Side-chain swaps in a minibinder against a probable molybdenum cofactor guanylyltransferase

The target is a probable molybdenum cofactor guanylyltransferase from Sphingobacteriaceae.

Target sequence: MDRPLKGLVLAGGRSTRMSVSKAEMVWHGKEQQYYLADLLKSCCGDVFISCRREQVNRINPDYQTIPDQYVNAGPLEAILTAFQKYPATAWMVIACDLPLMDLQTLKFLKKERDELKIATVFENQEDGLPEPLIGIWEPESYELLKMYQQKEHLSLRKILIKHGAKIIKAPETDALMNANTPEDAKRIAEVLSEKASFNR

Starting minibinder: MSYEVKVEGLAVGNENLIAIITLKNDKGEHFWAILQISPEGEIMGSLNDENGKEIDSDELVEVLFKEALKLWKEYMASQ

Co-folded model of the target and the binder:
Amino acid sequence: MDRPLKGLVLAGGRSTRMSVSKAEMVWHGKEQQYYLADLLKSCCGDVFISCRREQVNRINPDYQTIPDQYVNAGPLEAILTAFQKYPATAWMVIACDLPLMDLQTLKFLKKERDELKIATVFENQEDGLPEPLIGIWEPESYELLKMYQQKEHLSLRKILIKHGAKIIKAPETDALMNANTPEDAKRIAEVLSEKASFNR
Amino acid sequence: MSYEVKVEGLAVGNENLIAIITLKNDKGEHFWAILQISPEGEIMGSLNDENGKEIDSDELVEVLFKEALKLWKEYMASQ
Repeated sequence: MDRPLKGLVLAGGRSTRMSVSKAEMVWHGKEQQYYLADLLKSCCGDVFISCRREQVNRINPDYQTIPDQYVNAGPLEAILTAFQKYPATAWMVIACDLPLMDLQTLKFLKKERDELKIATVFENQEDGLPEPLIGIWEPESYELLKMYQQKEHLSLRKILIKHGAKIIKAPETDALMNANTPEDAKRIAEVLSEKASFNR
Repeated sequence: MSYEVKVEGLAVGNENLIAIITLKNDKGEHFWAILQISPEGEIMGSLNDENGKEIDSDELVEVLFKEALKLWKEYMASQ
């Protein structure tokens, strides 16, 4: 018995002087925020782009948005805002800094969903801890998110560790690679060059 | 201020040229960027401090745009 599952793309990162954020970078022939939203549409019901209020008018109108409601909102507040707008659903959440994310990984996450846990998330390969910015958050996590936000303990990872998330291993670890260092970015570019060759 | 600029990697993904660039200023501060350059020569990217936090700097952006244009011209000439 599956509770409703909606999709949420976390696109509210700071815009640089270069006129793009990680949400607007193009890895797969369209802006990352739209690429991820399209992937989520294959796995979820309604899909929304979580964004800063000033971004709303710049987002392609074919996509639905959930603008931030908190000052200086981060990922915790974005998920909290999504639950406040649609409280009776789970959320499959993806940050835009996962340039190698693919449909296979999202389908695996959905298959492994455990509605009896506060969330289902992947293990971060580098430190063995839960990865908070790709996962399914269940409605029961709402009160925890609210409590942590009110106490200004804004660590999603701490919630996942302390309150019993289901932690799974990704079938393809490259899909979870963030571009946090120049070395990460080089690996991502190499992988994308290999995929481009195969698609020709 | 002057910057030491290094191209750490260059690839092509979905028609865009992708460049990974590191920068060091005269004070020894380190920065890095991912640049994407469309076939039409439009430049976009993210600029980060050494800890991976996105930052904004008019000066670094101008340095990056000059490097990106140089890389794009070299790439297009090689095609």

All structures here are predictions, and every effect on binding is computed from them rather than measured.

The first variant carries A11V, in the binder's first strand, where Ala11 rests against Ala189 on a target helix. The swap is favored by the calculation, and this variant becomes the incumbent, the design on which further swaps are made and against which they are judged. Val11 keeps the contact and also reaches target Ser193, probably because its branched side chain covers more of the helix. Elsewhere, binder Asn16 gains a hydrogen bond to the backbone of target Val26.

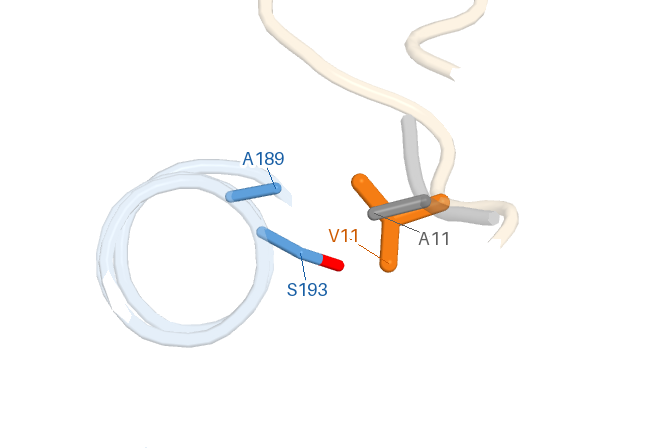
A11V beside target Ala189 and Ser193, with the old side chain in gray, the new one in orange and target residues in blue. Only one of the repeated predictions is pictured each time, with dashes for its possible hydrogen bonds; a bond that most other predictions lack is treated as absent in the text.

I20M alters the second strand, where binder Ile20 lies against target Pro182, Ala185 and Lys186. This variant is expected to be a far weaker binder and is set aside. It cannot be placed on the target with confidence, so its contacts are unknown. A compact, branched side chain may fit this helix, and support its own strand, better than flexible methionine.

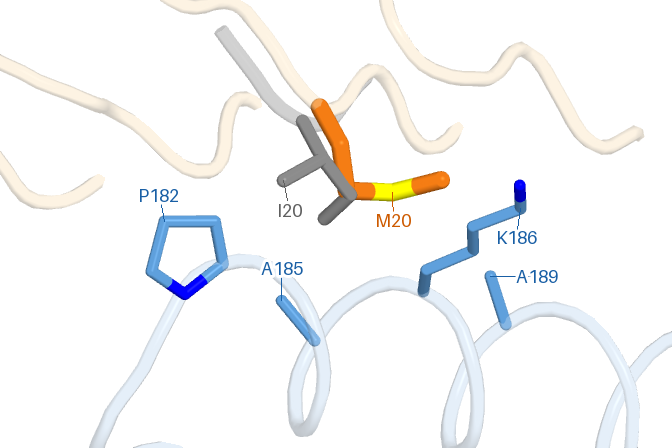
I20M with target Pro182, Ala185, Lys186 and Ala189.

The next variant pairs N16Q with D58Y. Asn16, in the second strand, hydrogen-bonds to the backbone of target Val26, while Asp58, in the binder's helix, forms a salt bridge with target Arg17. Together the swaps are expected to hurt, so the incumbent stays. Gln16 preserves the hydrogen bond, but Tyr58 meets the arginine without a complementary charge, and binder Val11 loses target Ser193. The missing salt bridge is a plausible cause, though neither swap is tested alone.

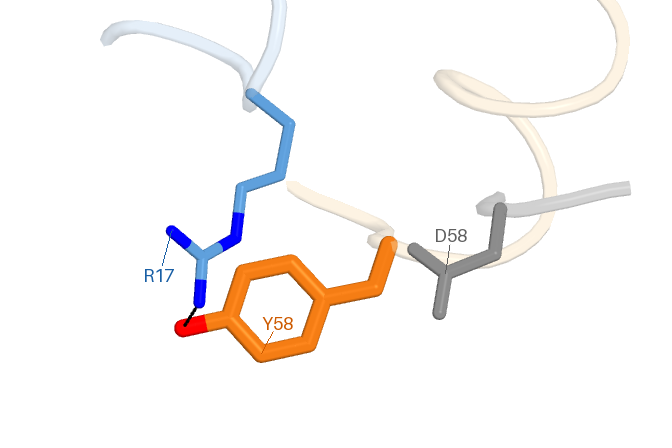
D58Y with target Arg17.

G13V and N14Y come together. Gly13, in the first strand, has no steady partner, and Asn14, in the following loop, touches target His28. The pair is predicted to stabilize the complex greatly, and both swaps enter the incumbent. Val13 now lies against target Leu192 and Ser193, while Tyr14 spans target His28, Gly29 and Ala196. Some contacts shift elsewhere, and binder Asn16 loses its hydrogen bond. The larger side chains probably bury more of the target's helix and neighboring loop, but the credit cannot be divided between them.

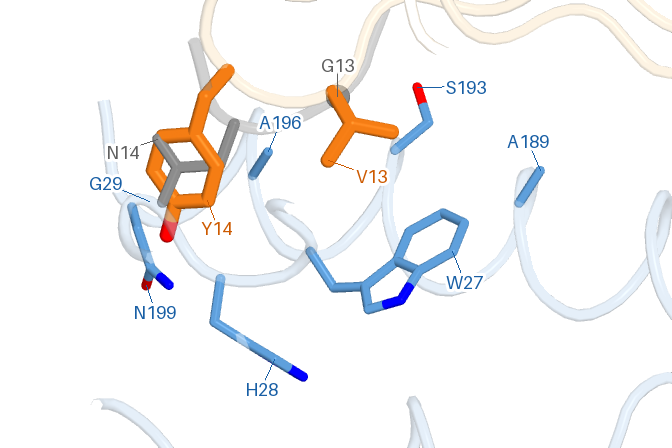
G13V and N14Y with target residues including His28, Gly29, Ser193 and Ala196.

Another variant combines N16D with S46R. Binder Asn16 now only grazes target Val26, and Ser46, in the fourth strand, makes no consistent contact. The calculation disfavors the combination, and it is dropped. Asp16 finds no lasting partner, while Arg46 presses against target Lys22. Repulsion between these positive side chains may be responsible, although the aspartate could contribute.

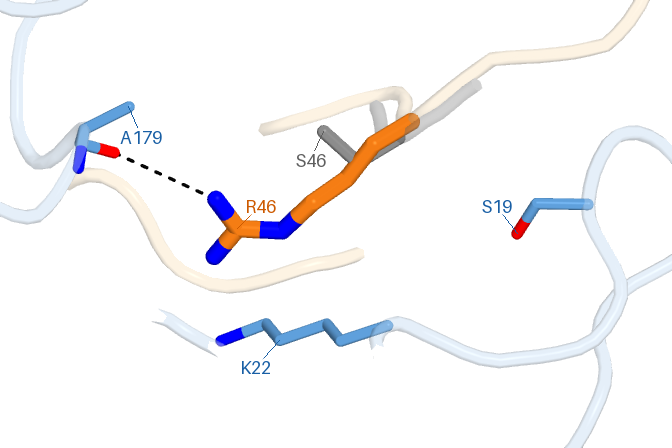
S46R with target Ser19, Lys22 and Ala179.

F65Y adds a hydroxyl to Phe65, which sits in the binder's helix against target Met18. Predicted binding is about the same, and the incumbent keeps phenylalanine. Tyr65 meets the same methionine, suggesting that the ring supplies the contact and the hydroxyl adds little.

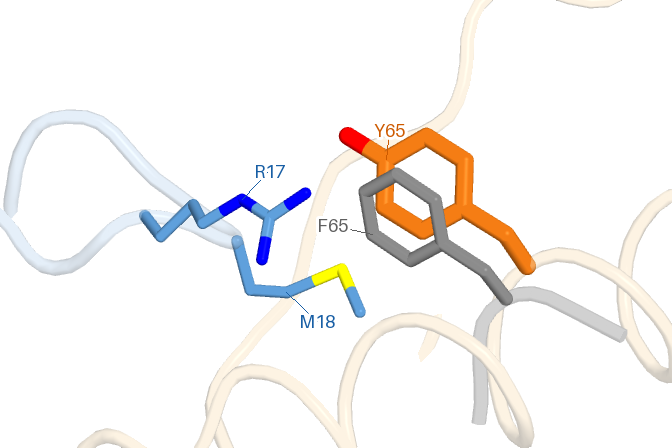
F65Y with target Arg17 and Met18.

F65Y is then paired with Y14F. Binder Phe65 touches target Met18, and binder Tyr14 touches target His28, Gly29 and Ala196. The calculation finds little difference, so neither swap is kept. Tyr65 only brushes the methionine this time, while Phe14 retains the tyrosine's partners. The hydroxyl at position 14 therefore appears dispensable.

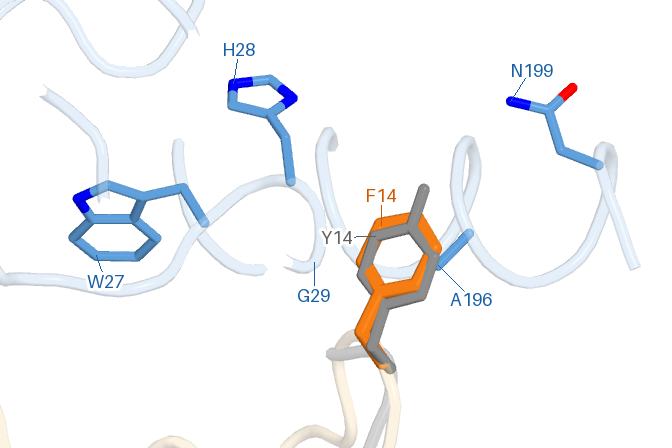
Y14F with target residues including His28, Gly29 and Ala196.

In the third strand, Q36M replaces a glutamine that lies along target Met25 and Val26 and hydrogen-bonds to the latter's backbone. The swap is expected to neither help nor hurt, and Gln36 stays. Met36 gives up the hydrogen bond but extends to target Trp27, and binder Gly45 gains a backbone hydrogen bond with target Val20. The gains and losses may roughly cancel.

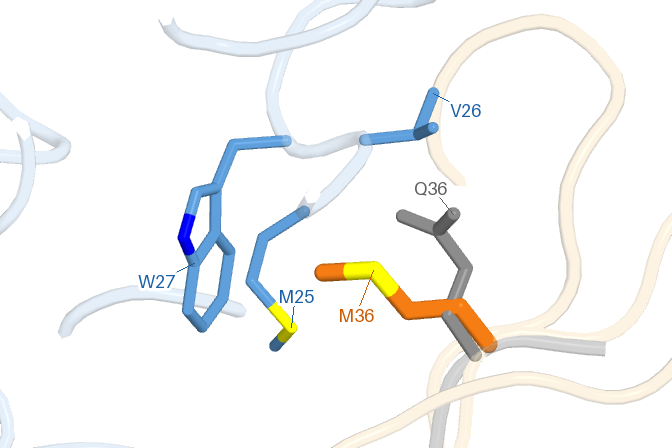
Q36M with target Met25, Val26 and Trp27.

I34A shortens Ile34, a residue of the same strand that touches target Ala185. The predicted stability of the complex is essentially unchanged, and the incumbent stands. Ala34 hardly reaches its partner, which suggests that the isoleucine's contact is worth little.

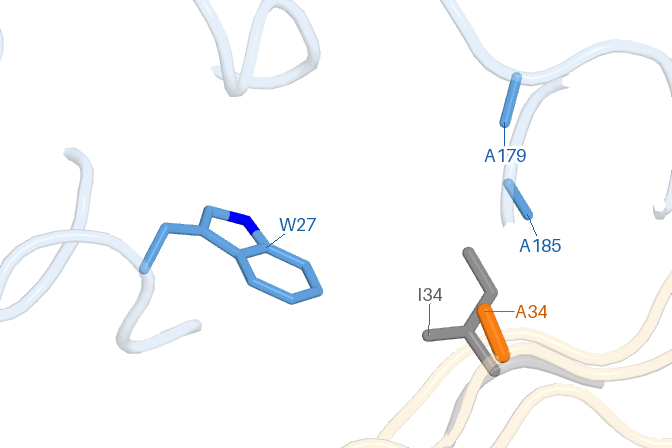
I34A with target Trp27, Ala179 and Ala185.

Y14P puts proline in the binder loop where Tyr14 meets target His28, Gly29 and Ala196. It is strongly disfavored by the calculation and is discarded. Pro14 merely skims target Trp27 and Gly29, and binder Val13 loses target Ser193. Since phenylalanine is tolerated here, loss of the aromatic ring is a likely cause, perhaps compounded by proline's constraint on the backbone.

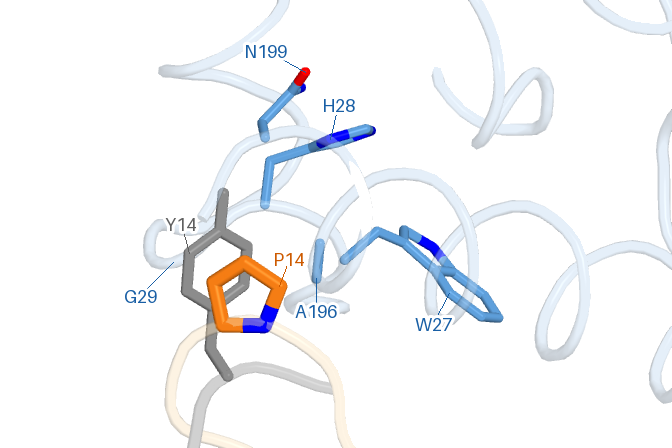
Y14P with target residues including Trp27, His28, Gly29 and Ala196.

S46A removes the hydroxyl from binder Ser46, which has no regular contact with the target. The computed effect is neutral, and serine is retained. Ala46 comes only marginally within reach of target Met18 and Lys22, so neither small side chain seems to contribute much.

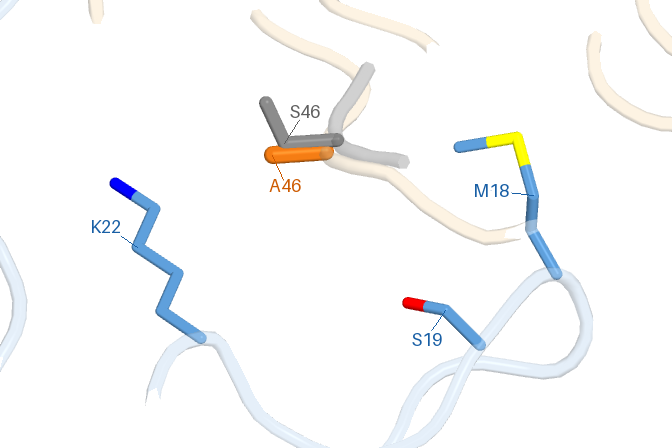
S46A with target Met18, Ser19 and Lys22.

D56E lengthens Asp56, a binder loop residue resting on target Thr16. The variant is expected to bind about as well as the incumbent and does not replace it. Glu56 makes only glancing contact with target Ser15 and Thr16. Nearby, target Arg17 trades a salt bridge with binder Glu62 for one with binder Asp58, so this region may accommodate several similar arrangements.

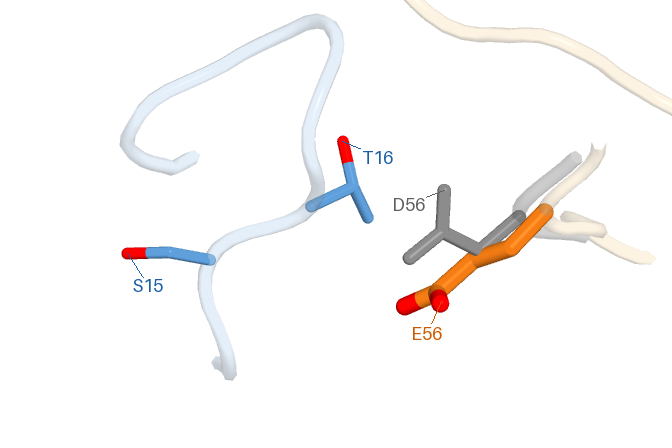
D56E with target Ser15 and Thr16.

I34F returns to the third strand and to binder Ile34, whose partner is target Ala185. This variant is expected to be a stronger binder and becomes the incumbent. Phe34 keeps that contact and adds target Trp27, Ala179 and Ile188, although the hydrogen bond between binder Glu8 and target Lys186 is lost. The ring probably fills a largely nonpolar space that both isoleucine and alanine leave open. A position that tolerates trimming can still have room for a larger residue.

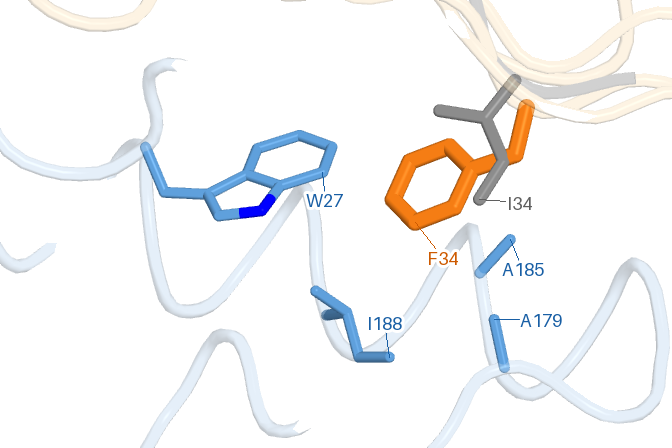
I34F with target Trp27, Ala179, Ala185 and Ile188.

Q36P replaces binder Gln36, which still touches target Met25 and Val26 and hydrogen-bonds to the Val26 backbone. The swap is predicted to destabilize the complex and is not carried forward. Pro36 contacts target Met25 and Trp27 but loses Val26. Methionine also lacks the hydrogen bond, with no predicted penalty, so the likelier causes are the lost Val26 packing and proline's poor fit in a strand.

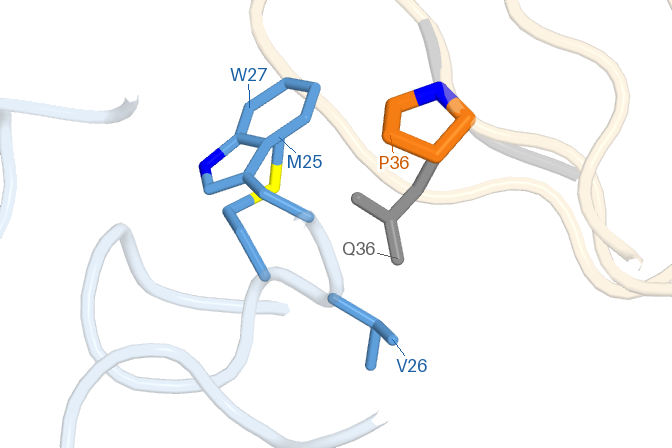
Q36P with target Met25, Val26 and Trp27.

W32V changes Trp32, in the third strand, whose rings cover target Ala179, Asn180, Thr181 and Pro182. It is expected to hurt badly, and tryptophan stays. Val32 makes only faint contact with this stretch. The binder also sits differently: its Val11 and Val13 lose their hold on the target helix, while its Ser46 and Asn48 meet target Lys22. The broad indole may anchor the orientation on which other contacts depend.

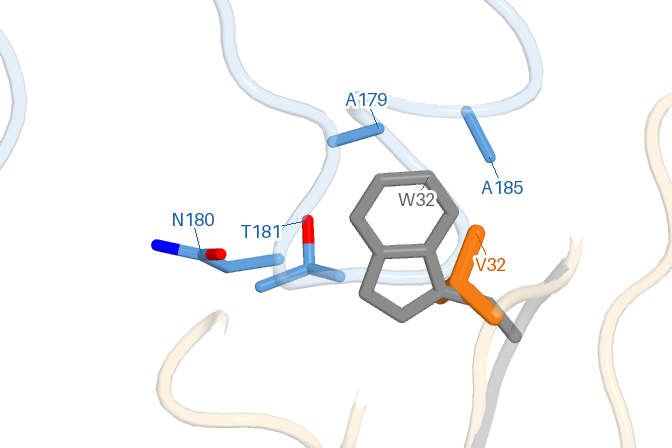
W32V with target Ala179, Asn180, Thr181 and Ala185, with the old binder overlaid on the new pose.

G45M gives a side chain to Gly45, in the fourth strand, which lightly brushes target Thr16, Met18, Ser19 and Met25. The calculation heavily disfavors it, leaving the incumbent in place. Met45 meets target Ser19 and forms a backbone hydrogen bond with target Val20, but binder Phe34 loses target Ile188 and binder Gln36 loses target Met25. The added bulk may push these neighboring surfaces out of register.

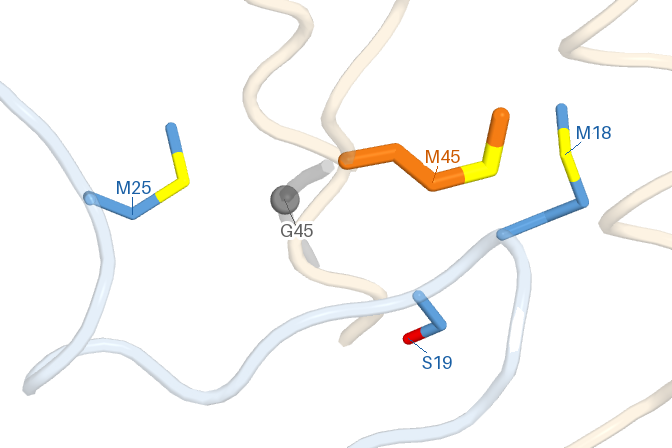
G45M with target Met18, Ser19 and Met25.

The best design in the series carries A11V, G13V, N14Y and I34F. Its interface is modelled with confidence, and it is expected to be a far stronger binder than the starting design.

Final sequence: MSYEVKVEGLVVVYENLIAIITLKNDKGEHFWAFLQISPEGEIMGSLNDENGKEIDSDELVEVLFKEALKLWKEYMASQ

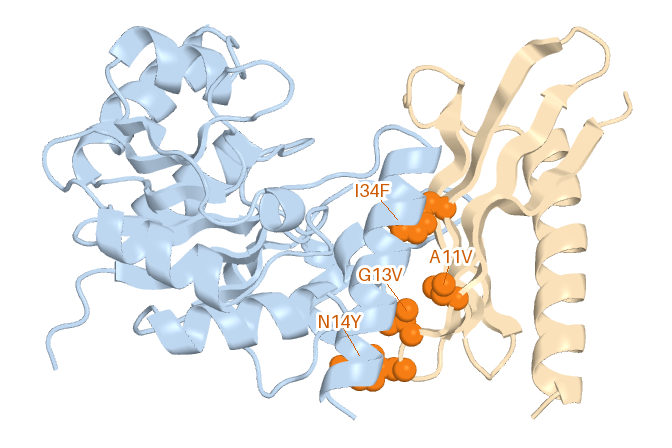
The whole final complex, with the target in pale blue, the binder in pale orange and side chains that differ from the start as orange spheres.

Against this target, the predictions favor a sheet of branched and aromatic side chains covering the target helix from Pro182 to Ala196 and the loops beside it. On the binder, that means valine at 11, isoleucine at 20, tryptophan at 32 and phenylalanine at 34, along with valine at 13 paired with tyrosine or phenylalanine at 14. Along the target loops, glutamine or methionine at binder position 36 suits Met25 and Val26, and either phenylalanine or tyrosine at 65 suits Met18. The small swaps at binder positions 46 and 56 make little predicted difference.

The predictions argue against proline at binder positions 14 and 36, methionine at 20, shrinking Trp32 to valine and filling the space at Gly45 with methionine. Less certainly, because the evidence comes from paired swaps, they favor keeping an acidic residue at 58, opposite target Arg17, and keeping positive charge away from target Lys22.